Scientist: A tryptophan sits in a loop of our target, the bacterial protein phenylacetic acid degradation b, at a site that also takes in a strand and a helix. The binder is a nanobody, numbered sequentially along its chain.

The target reads: MNKPNDTKIYEVFARFKYDEPLHHVGTVTAPDDELAKVYAFNTYNEWQWIEMIAVPRAAVVRVIDPA

The starting nanobody reads: QVQLVESGGGLVQAGGTLKLSCAASGSISRIQIAAWYRQAPGKQRELVASIFSSGFIYYADSVKGRFTISKDNAENTLYLRMNSLKPEDTAVYYCKAKAVRDDYGYNYWGQGTQVTVSS

In silico complex, binder last:
Amino acid sequence: MNKPNDTKIYEVFARFKYDEPLHHVGTVTAPDDELAKVYAFNTYNEWQWIEMIAVPRAAVVRVIDPA
Amino acid sequence: QVQLVESGGGLVQAGGTLKLSCAASGSISRIQIAAWYRQAPGKQRELVASIFSSGFIYYADSVKGRFTISKDNAENTLYLRMNSLKPEDTAVYYCKAKAVRDDYGYNYWGQGTQVTVSS
Repeated sequence: MNKPNDTKIYEVFARFKYDEPLHHVGTVTAPDDELAKVYAFNTYNEWQWIEMIAVPRAAVVRVIDPA
Repeated sequence: QVQLVESGGGLVQAGGTLKLSCAASGSISRIQIAAWYRQAPGKQRELVASIFSSGFIYYADSVKGRFTISKDNAENTLYLRMNSLKPEDTAVYYCKAKAVRDDYGYNYWGQGTQVTVSS
């Protein structure tokens, strides 16, 4: 069972063209991956995106921390 | 309810410069995408430039290097500085904001401002 207010931050990346990298466009907050997909699409869908992904922030490994 | 009001359009000679402004009024909890679109006579509306909450900025190929999008968060205002204007830049320019309210993204559009570039 999910706890109340058990939401996660997702980093959203997207691109317009096949020959460019994904760009970080922003974040969404959602309780699970399925809602994160819906929120990311509703929030960041823009003219002619060809790919959009949402990455849980908790899964991010920081290699070099800023000063 | 959010309203967007564009200003700064007008008639300019080719090679000239214009700066468009888009002031937001009403309540906005958070803006995720701010953008400029344009629509020339007989054509579909097209994206000109976007600025995202992450700070990522996109420009259409046709304006890259000539136009600069920016925002002033304190004044809740979006700008488009258009340099080296060409007759093909003639269009009605629209401001767009996408803001999250109650976990939903809502699109808000301005009324448009006419830009006419004479040869």

Colleague: The structures and binding effects are all computed, not measured, and may be mistaken. Each mutant is compared with the parent, the best design so far.

Scientist: Take alanine in place of the binder's Tyr58 in CDR2, with serine in place of Val100 and phenylalanine in place of Gly105 in CDR3. Tyr58 rests on target Phe16, Val100 grazes target Thr43, and Gly105 has no lasting contact. Would this hurt the grip?

Colleague: No, it is predicted to improve it greatly, and this mutant becomes the parent. The pose shifts: Ala58 meets target Phe16 and Trp47, Ser100 has no stable contact, and Phe105 brushes Thr43. Binder Phe56 gains target Phe16 and Trp49, and binder Lys98 hydrogen-bonds to Thr43's backbone. Removing the bulky tyrosine may let the binder settle closer, but no single substitution can take the credit.

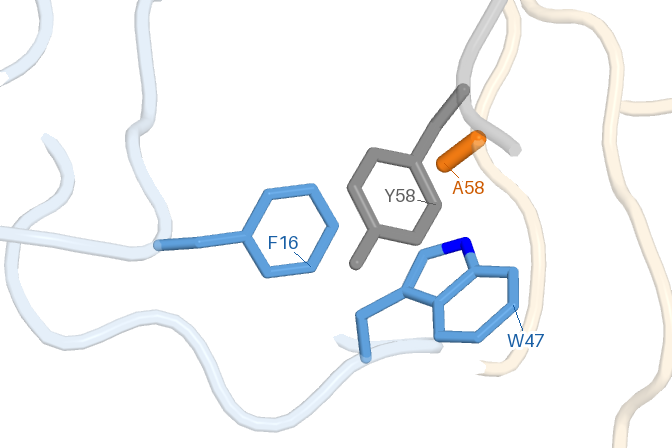
Alanine in place of Tyr58 beside target Phe16 and Trp47, with the old side chain gray, the new one orange and target residues blue. Only one of the repeated predictions is pictured each time, with dashes for its possible hydrogen bonds; the text goes by what most predictions agree on, which may be fewer bonds.

Scientist: In CDR2, Phe52 lies against target Val25, Tyr44, Trp47 and Trp49. Does tryptophan in its place give the target a stronger partner?

Colleague: No, a far weaker one is predicted, with no reliable pose. The larger ring probably overfills this mostly aromatic cluster.

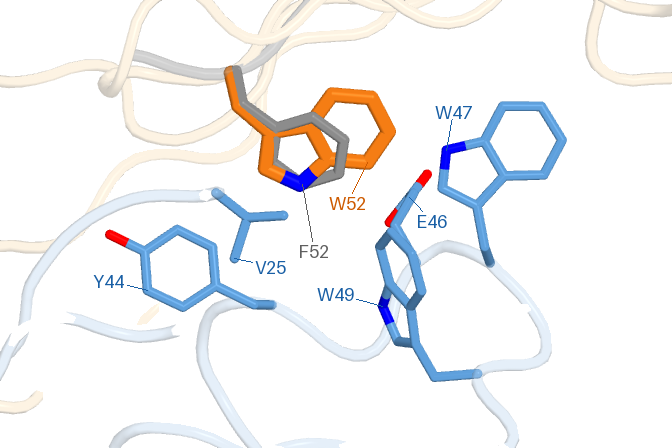
Tryptophan in place of Phe52, with target Val25, Tyr44, Glu46, Trp47 and Trp49.

Scientist: Consider valine in place of Ile33 in CDR1, aspartate in place of Ser54 in CDR2 and asparagine in place of Lys98 in CDR3. Ile33 touches target Tyr44 and Glu46. Ser54 hydrogen-bonds to the target backbone at His24 and Val25, as Lys98 does at Asn42 and Thr43. True or false: binding changes very little.

Colleague: False; predicted binding deteriorates sharply, and no convincing placement emerges. Losing those backbone bonds could explain it, though the three effects cannot be separated.

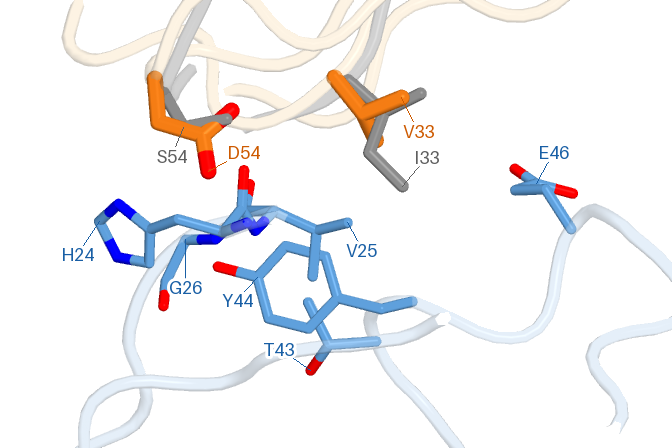
Aspartate in place of Ser54 and valine in place of Ile33, overlaid on the parent's pose, with target His24, Val25, Gly26, Thr43, Tyr44 and Glu46.

Scientist: Within CDR2, take leucine in place of Ser50, tryptophan in place of Phe52 and arginine in place of Ser54. Ser50 hydrogen-bonds to target Trp47, Phe52 sits in the aromatic cluster, and Ser54 holds the strand. Does this strengthen binding?

Colleague: No, modelled binding gets much weaker, and the pose is uncertain. All three side chains grow, so crowding is plausible, and the tryptophan is already costly alone.

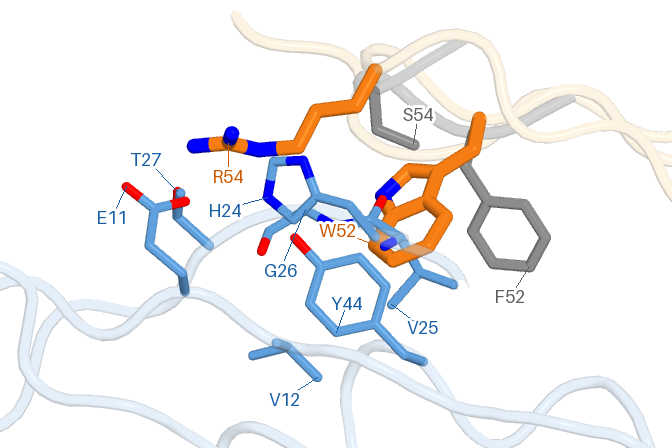
Tryptophan in place of Phe52 and arginine in place of Ser54, overlaid on the parent's pose, with target Glu11, Val12, His24, Val25, Gly26, Thr27 and Tyr44.

Scientist: Binder Ala58 nestles against target Phe16 and Trp47. With serine in its place, does binding go down?

Colleague: Yes, it is predicted to fall steeply, leaving no dependable pose. A hydroxyl beside those rings may give up its water without finding a hydrogen bond in return.

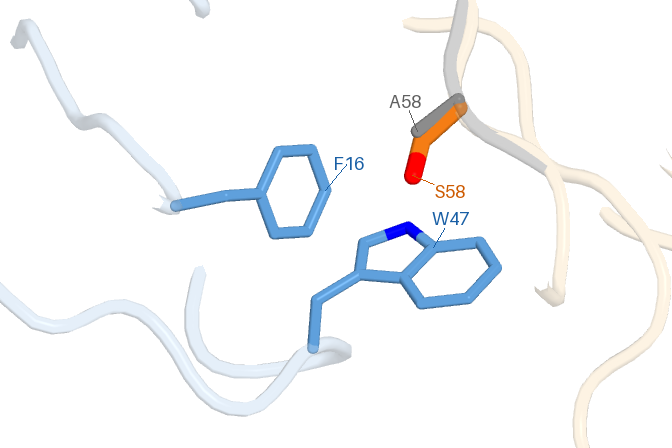
Serine in place of Ala58, overlaid on the parent's pose, with target Phe16 and Trp47.

Scientist: Does lysine in place of Ser54, which bonds to the backbone of target His24 and Val25, weaken or strengthen the grip?

Colleague: It weakens the predicted grip. Lys54 lies along target His24, Val25 and Gly26 without those hydrogen bonds and brings its positive charge near target Arg57; both changes probably cost something. Binder Ile33 also loses target Glu46, and binder Ala60 loses target Trp47.

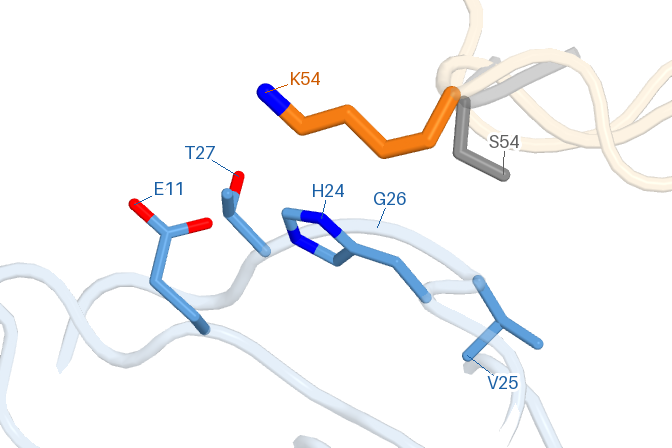
Lysine in place of Ser54, with target Glu11, His24, Val25, Gly26 and Thr27.

Scientist: Would leucine in place of Phe52, amid the target's Val25 and aromatic rings, hurt the hold?

Colleague: Yes, it is expected to weaken binding severely, and the binder cannot be placed with confidence. Leucine is hydrophobic too, so the flat ring's shape seems to matter.

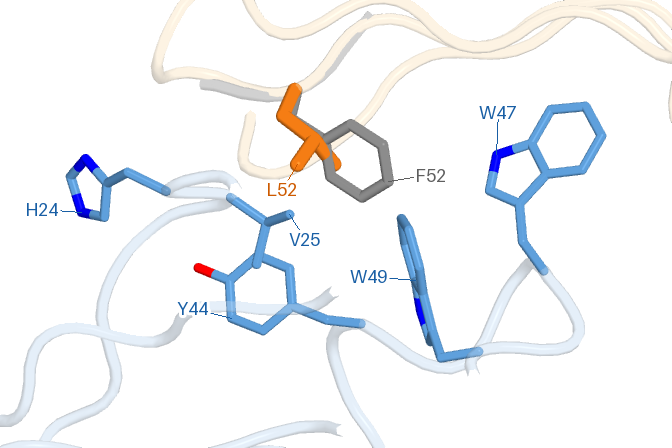
Leucine in place of Phe52, overlaid on the parent's pose, with target His24, Val25, Tyr44, Trp47 and Trp49.

Scientist: Binder Ser50 both touches and hydrogen-bonds to target Trp47. Does tyrosine in its place make a stronger partner?

Colleague: No, a much weaker one in the prediction, with no settled pose. There is probably too little room for a ring so close to Trp47.

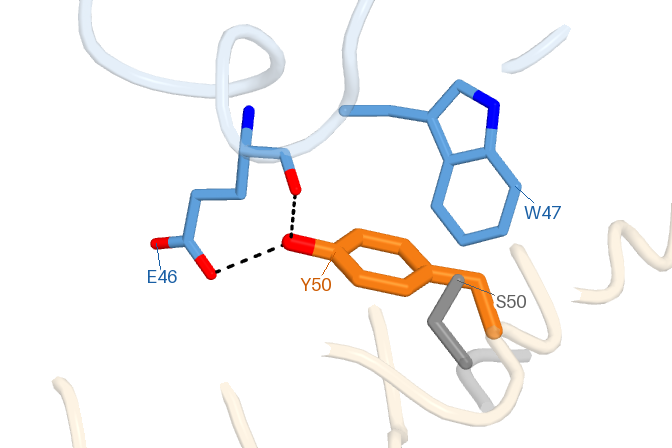
Tyrosine in place of Ser50, with target Glu46 and Trp47.

Scientist: True or false: glutamine in place of Phe52, in the target's aromatic cluster, changes binding very little.

Colleague: False; computed binding deteriorates. Gln52 keeps target Val25 but loses the rings. Its binder neighbour Ser53 gains hydrogen bonds to target Tyr44 and Val25's backbone, which may be why glutamine costs less than leucine.

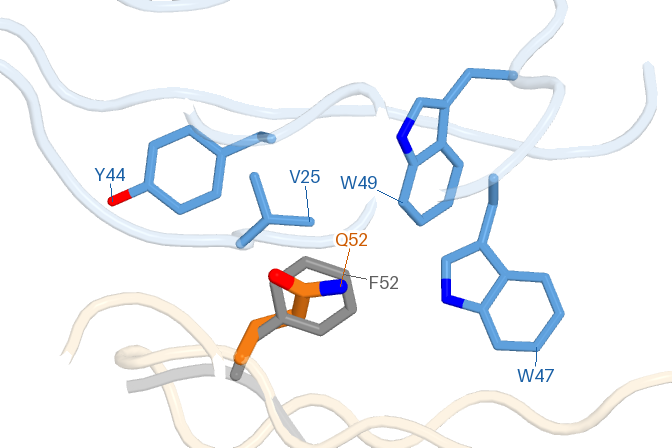
Glutamine in place of Phe52, with target Val25, Tyr44, Trp47 and Trp49.

Scientist: Does glutamine in place of Ser54, the hydrogen-bonding partner of target His24 and Val25, strengthen the hold?

Colleague: No, predicted binding gets far weaker. Gln54 merely rests against His24. Although polar, it is probably too long to recreate serine's close bonds to the backbone.

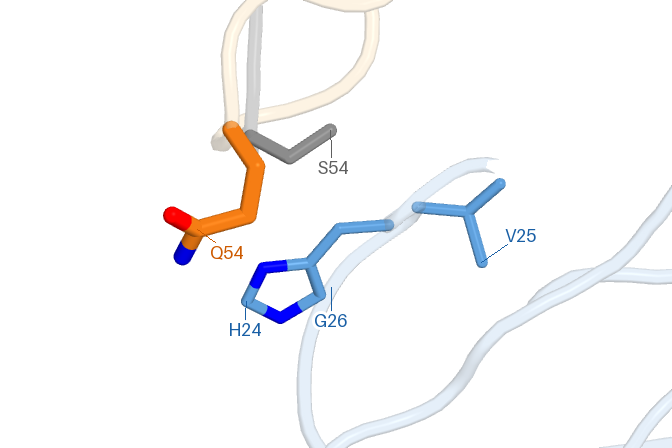
Glutamine in place of Ser54, with target His24, Val25 and Gly26.

Scientist: Take leucine in place of Ile33, serine in place of Tyr59 in CDR2 and arginine in place of Lys96 in CDR3. Ile33 contacts target Tyr44 and Glu46, Tyr59 skims target Trp47, and Lys96 forms a salt bridge with Glu46. Does binding go down?

Colleague: No, it is predicted to stay about level, and the parent is kept. Arg96 preserves the salt bridge, Ser59 still skims Trp47, and Leu33 keeps Glu46 but loses Tyr44. Binder Ala60 loses Trp47, while binder Gln32 gains a bond to target Thr27's backbone and binder Tyr37 settles against Glu46. Gains and losses may cancel.

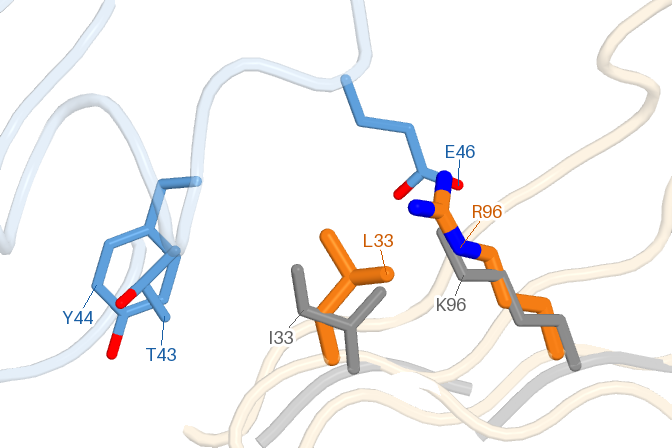
Leucine in place of Ile33 and arginine in place of Lys96, with target Thr43, Tyr44 and Glu46.

Scientist: Consider lysine in place of Gln32 in CDR1, tyrosine in place of Ser54 and asparagine in place of Lys98. Gln32 hydrogen-bonds to target Tyr44, and the others to the target's strand and helix backbones. Does this weaken or strengthen the grip?

Colleague: It greatly weakens the modelled grip, with no trustworthy pose. Disturbing several polar anchors together is a likely cause, though the share of each is unknown.

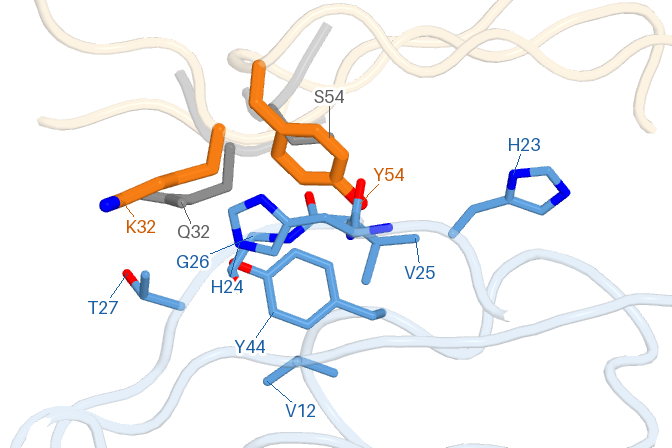
Tyrosine in place of Ser54 and lysine in place of Gln32, overlaid on the parent's pose, with target Val12, His23 through Thr27, and Tyr44.

Scientist: Ser53 in CDR2 only brushes target Val25, Gly26 and Tyr44. Would leucine in its place hurt binding?

Colleague: Yes, it is predicted to weaken it. Leu53 retains just a light touch on Val25. Such faint contacts do not clearly explain the loss.

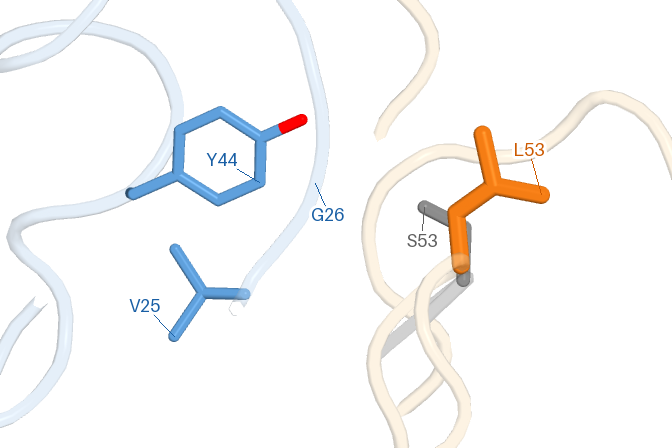
Leucine in place of Ser53, with target Val25, Gly26 and Tyr44.

Scientist: Does asparagine in place of Gln32, which hydrogen-bonds to target Tyr44, give the target a stronger partner?

Colleague: Yes, a stronger partner is predicted, and this mutant becomes the parent. Asn32 keeps the hydrogen bond and also lies against target Thr43 and Tyr44. Being one carbon shorter apparently lets the amide fit more snugly against the helix.

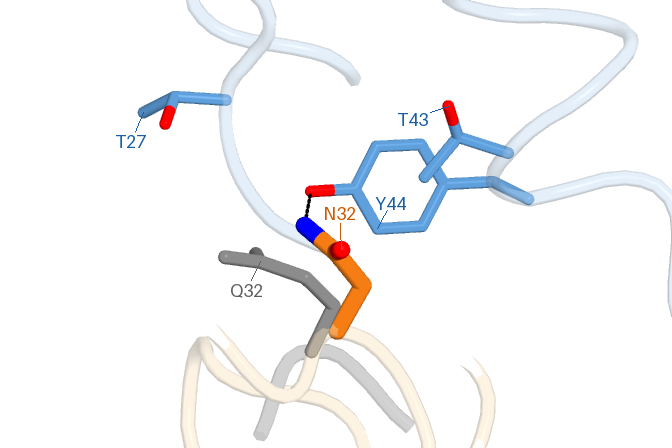
Asparagine in place of Gln32, with target Thr27, Thr43 and Tyr44.

Scientist: True or false: glycine in place of Phe52, which touches target Val25, Tyr44, Trp47 and Trp49, changes binding very little.

Colleague: False; predicted binding deteriorates badly. Gly52 hardly reaches Val25, binder Ser54 loses its backbone-to-backbone bond there, and binder Phe56 trades target Phe16 for Val25. New contacts from binder Asn32 and Lys98 seem unable to make up for the missing ring.

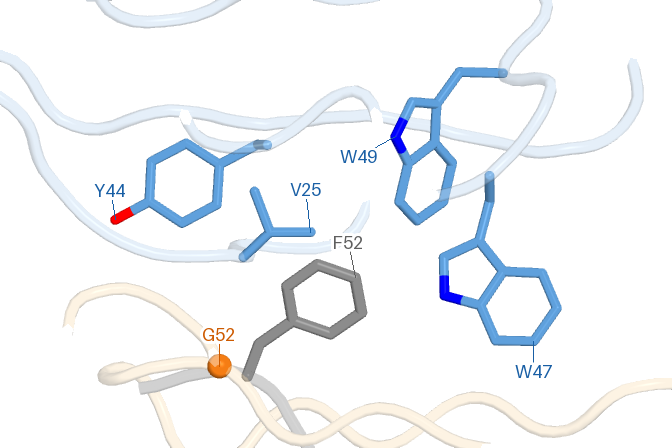
Glycine in place of Phe52, with target Val25, Tyr44, Trp47 and Trp49.

Scientist: In this parent, Ser100 rests against target Thr43. Does valine in its place, restoring the starting residue, strengthen the hold?

Colleague: No, computed binding gets weaker. Val100 still meets Thr43, but binder Asp103 loses target Tyr39. The branched side chain may nudge that part of CDR3 away from the helix.

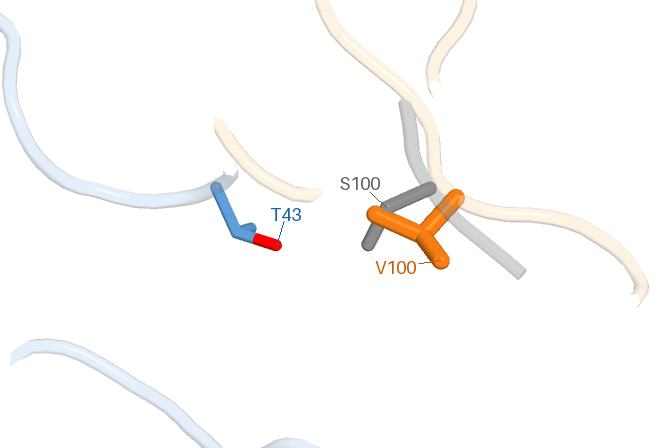
Valine in place of Ser100, with target Thr43.

Scientist: Take lysine in place of Asn32 and asparagine in place of both Ser54 and Lys98. Asn32 contacts target Thr43 and Tyr44, Ser54 holds the strand, and Lys98 holds the helix and now forms a salt bridge with target Glu46. Does binding go down?

Colleague: Yes, it is expected to drop a long way, and the pose is unresolved. Asn98 cannot form that salt bridge, but any of the substitutions could contribute.

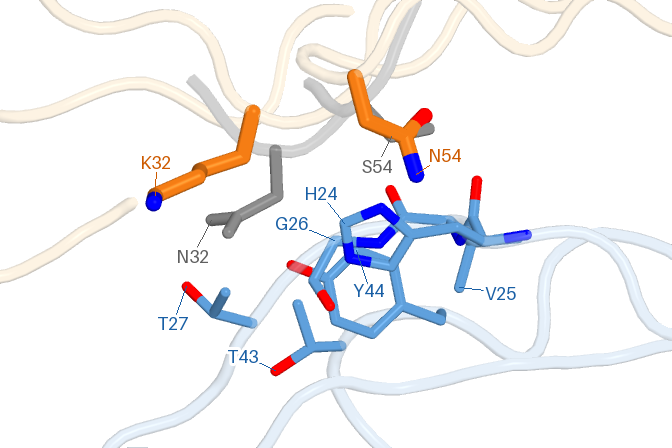
Asparagine in place of Ser54 and lysine in place of Asn32, overlaid on the parent's pose, with target His24 through Thr27, Thr43 and Tyr44.

Scientist: Does glycine in place of Ser50, the hydrogen-bonding partner of target Trp47, weaken or strengthen the grip?

Colleague: It weakens the predicted grip markedly. Gly50 loses the bond and only grazes Trp47. Binder Ala60 loses Trp47 too, and binder Phe56 and Ala58 leave target Phe16. Serine's hydroxyl probably helps seat this whole patch.

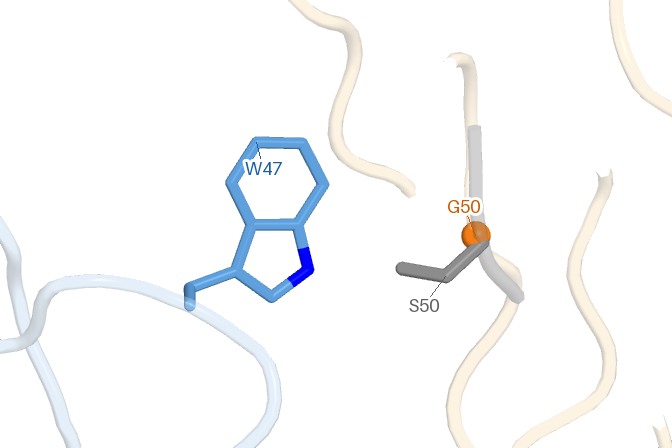
Glycine in place of Ser50, with target Trp47.

Scientist: Consider tryptophan in place of Asn32, asparagine in place of Phe52 and phenylalanine in place of Asp102 in CDR3. Asn32 meets target Thr43 and Tyr44, Phe52 fills the aromatic cluster, and Asp102 skims target Thr29 and Tyr39. Would this hurt binding?

Colleague: Yes, a large loss is predicted, with no credible pose. Removing Phe52 may be enough, judging by the single substitutions there, but the other two are not isolated.

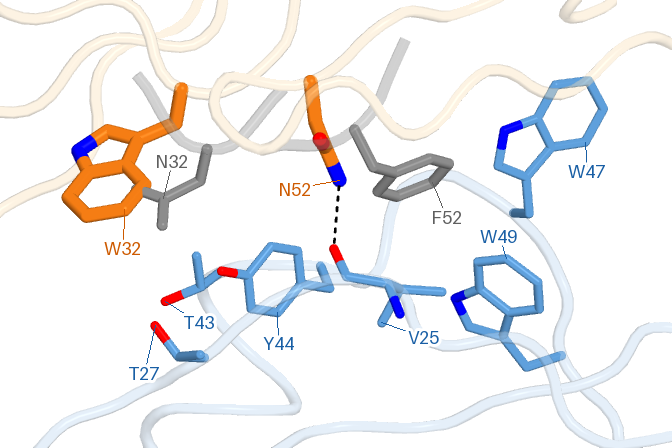
Asparagine in place of Phe52 and tryptophan in place of Asn32, with target Val25, Thr27, Thr43, Tyr44, Trp47 and Trp49.

Scientist: Which design comes out best?

Colleague: The one with asparagine in place of Gln32, alanine in place of Tyr58, serine in place of Val100 and phenylalanine in place of Gly105. It is predicted to bind far better than the start, with moderate confidence in the modelled interface.

Its sequence reads: QVQLVESGGGLVQAGGTLKLSCAASGSISRINIAAWYRQAPGKQRELVASIFSSGFIAYADSVKGRFTISKDNAENTLYLRMNSLKPEDTAVYYCKAKASRDDYFYNYWGQGTQVTVSS

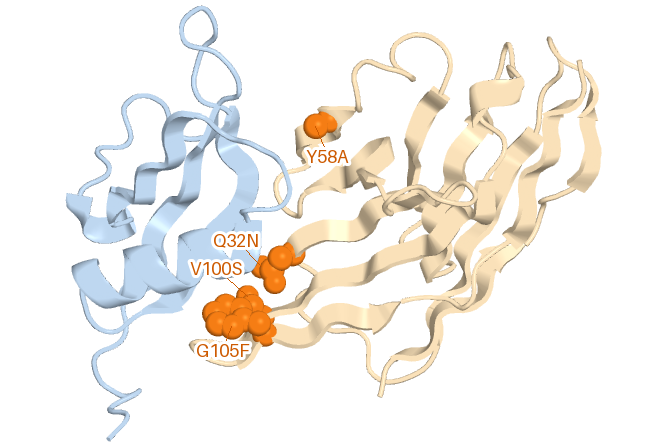
The whole final complex, with the target pale blue, the binder pale orange and side chains that differ from the start as orange spheres.

Scientist: What does this target want from a binder?

Colleague: The predictions favor a close fit of CDR2 around target Trp47 and the nearby strand. On the binder, that means phenylalanine at 52 for the aromatic cluster, serine at 50 to bond with Trp47, small nonpolar alanine at 58, and serine at 54 to bond with the backbone of target His24 and Val25.

Along the target's helix, they favor a short amide at binder position 32 and serine over valine at 100. Binder Phe105 lies against target Tyr39, Asn42 and Thr43, while binder Lys96 and Lys98 pair with target Glu46, although none of these three is changed alone. Arginine appears tolerable at 96.

They disfavor larger, smaller or polar replacements for the binder's Phe52, added bulk at 50, 53 or 54, glycine at 50, and serine at 58.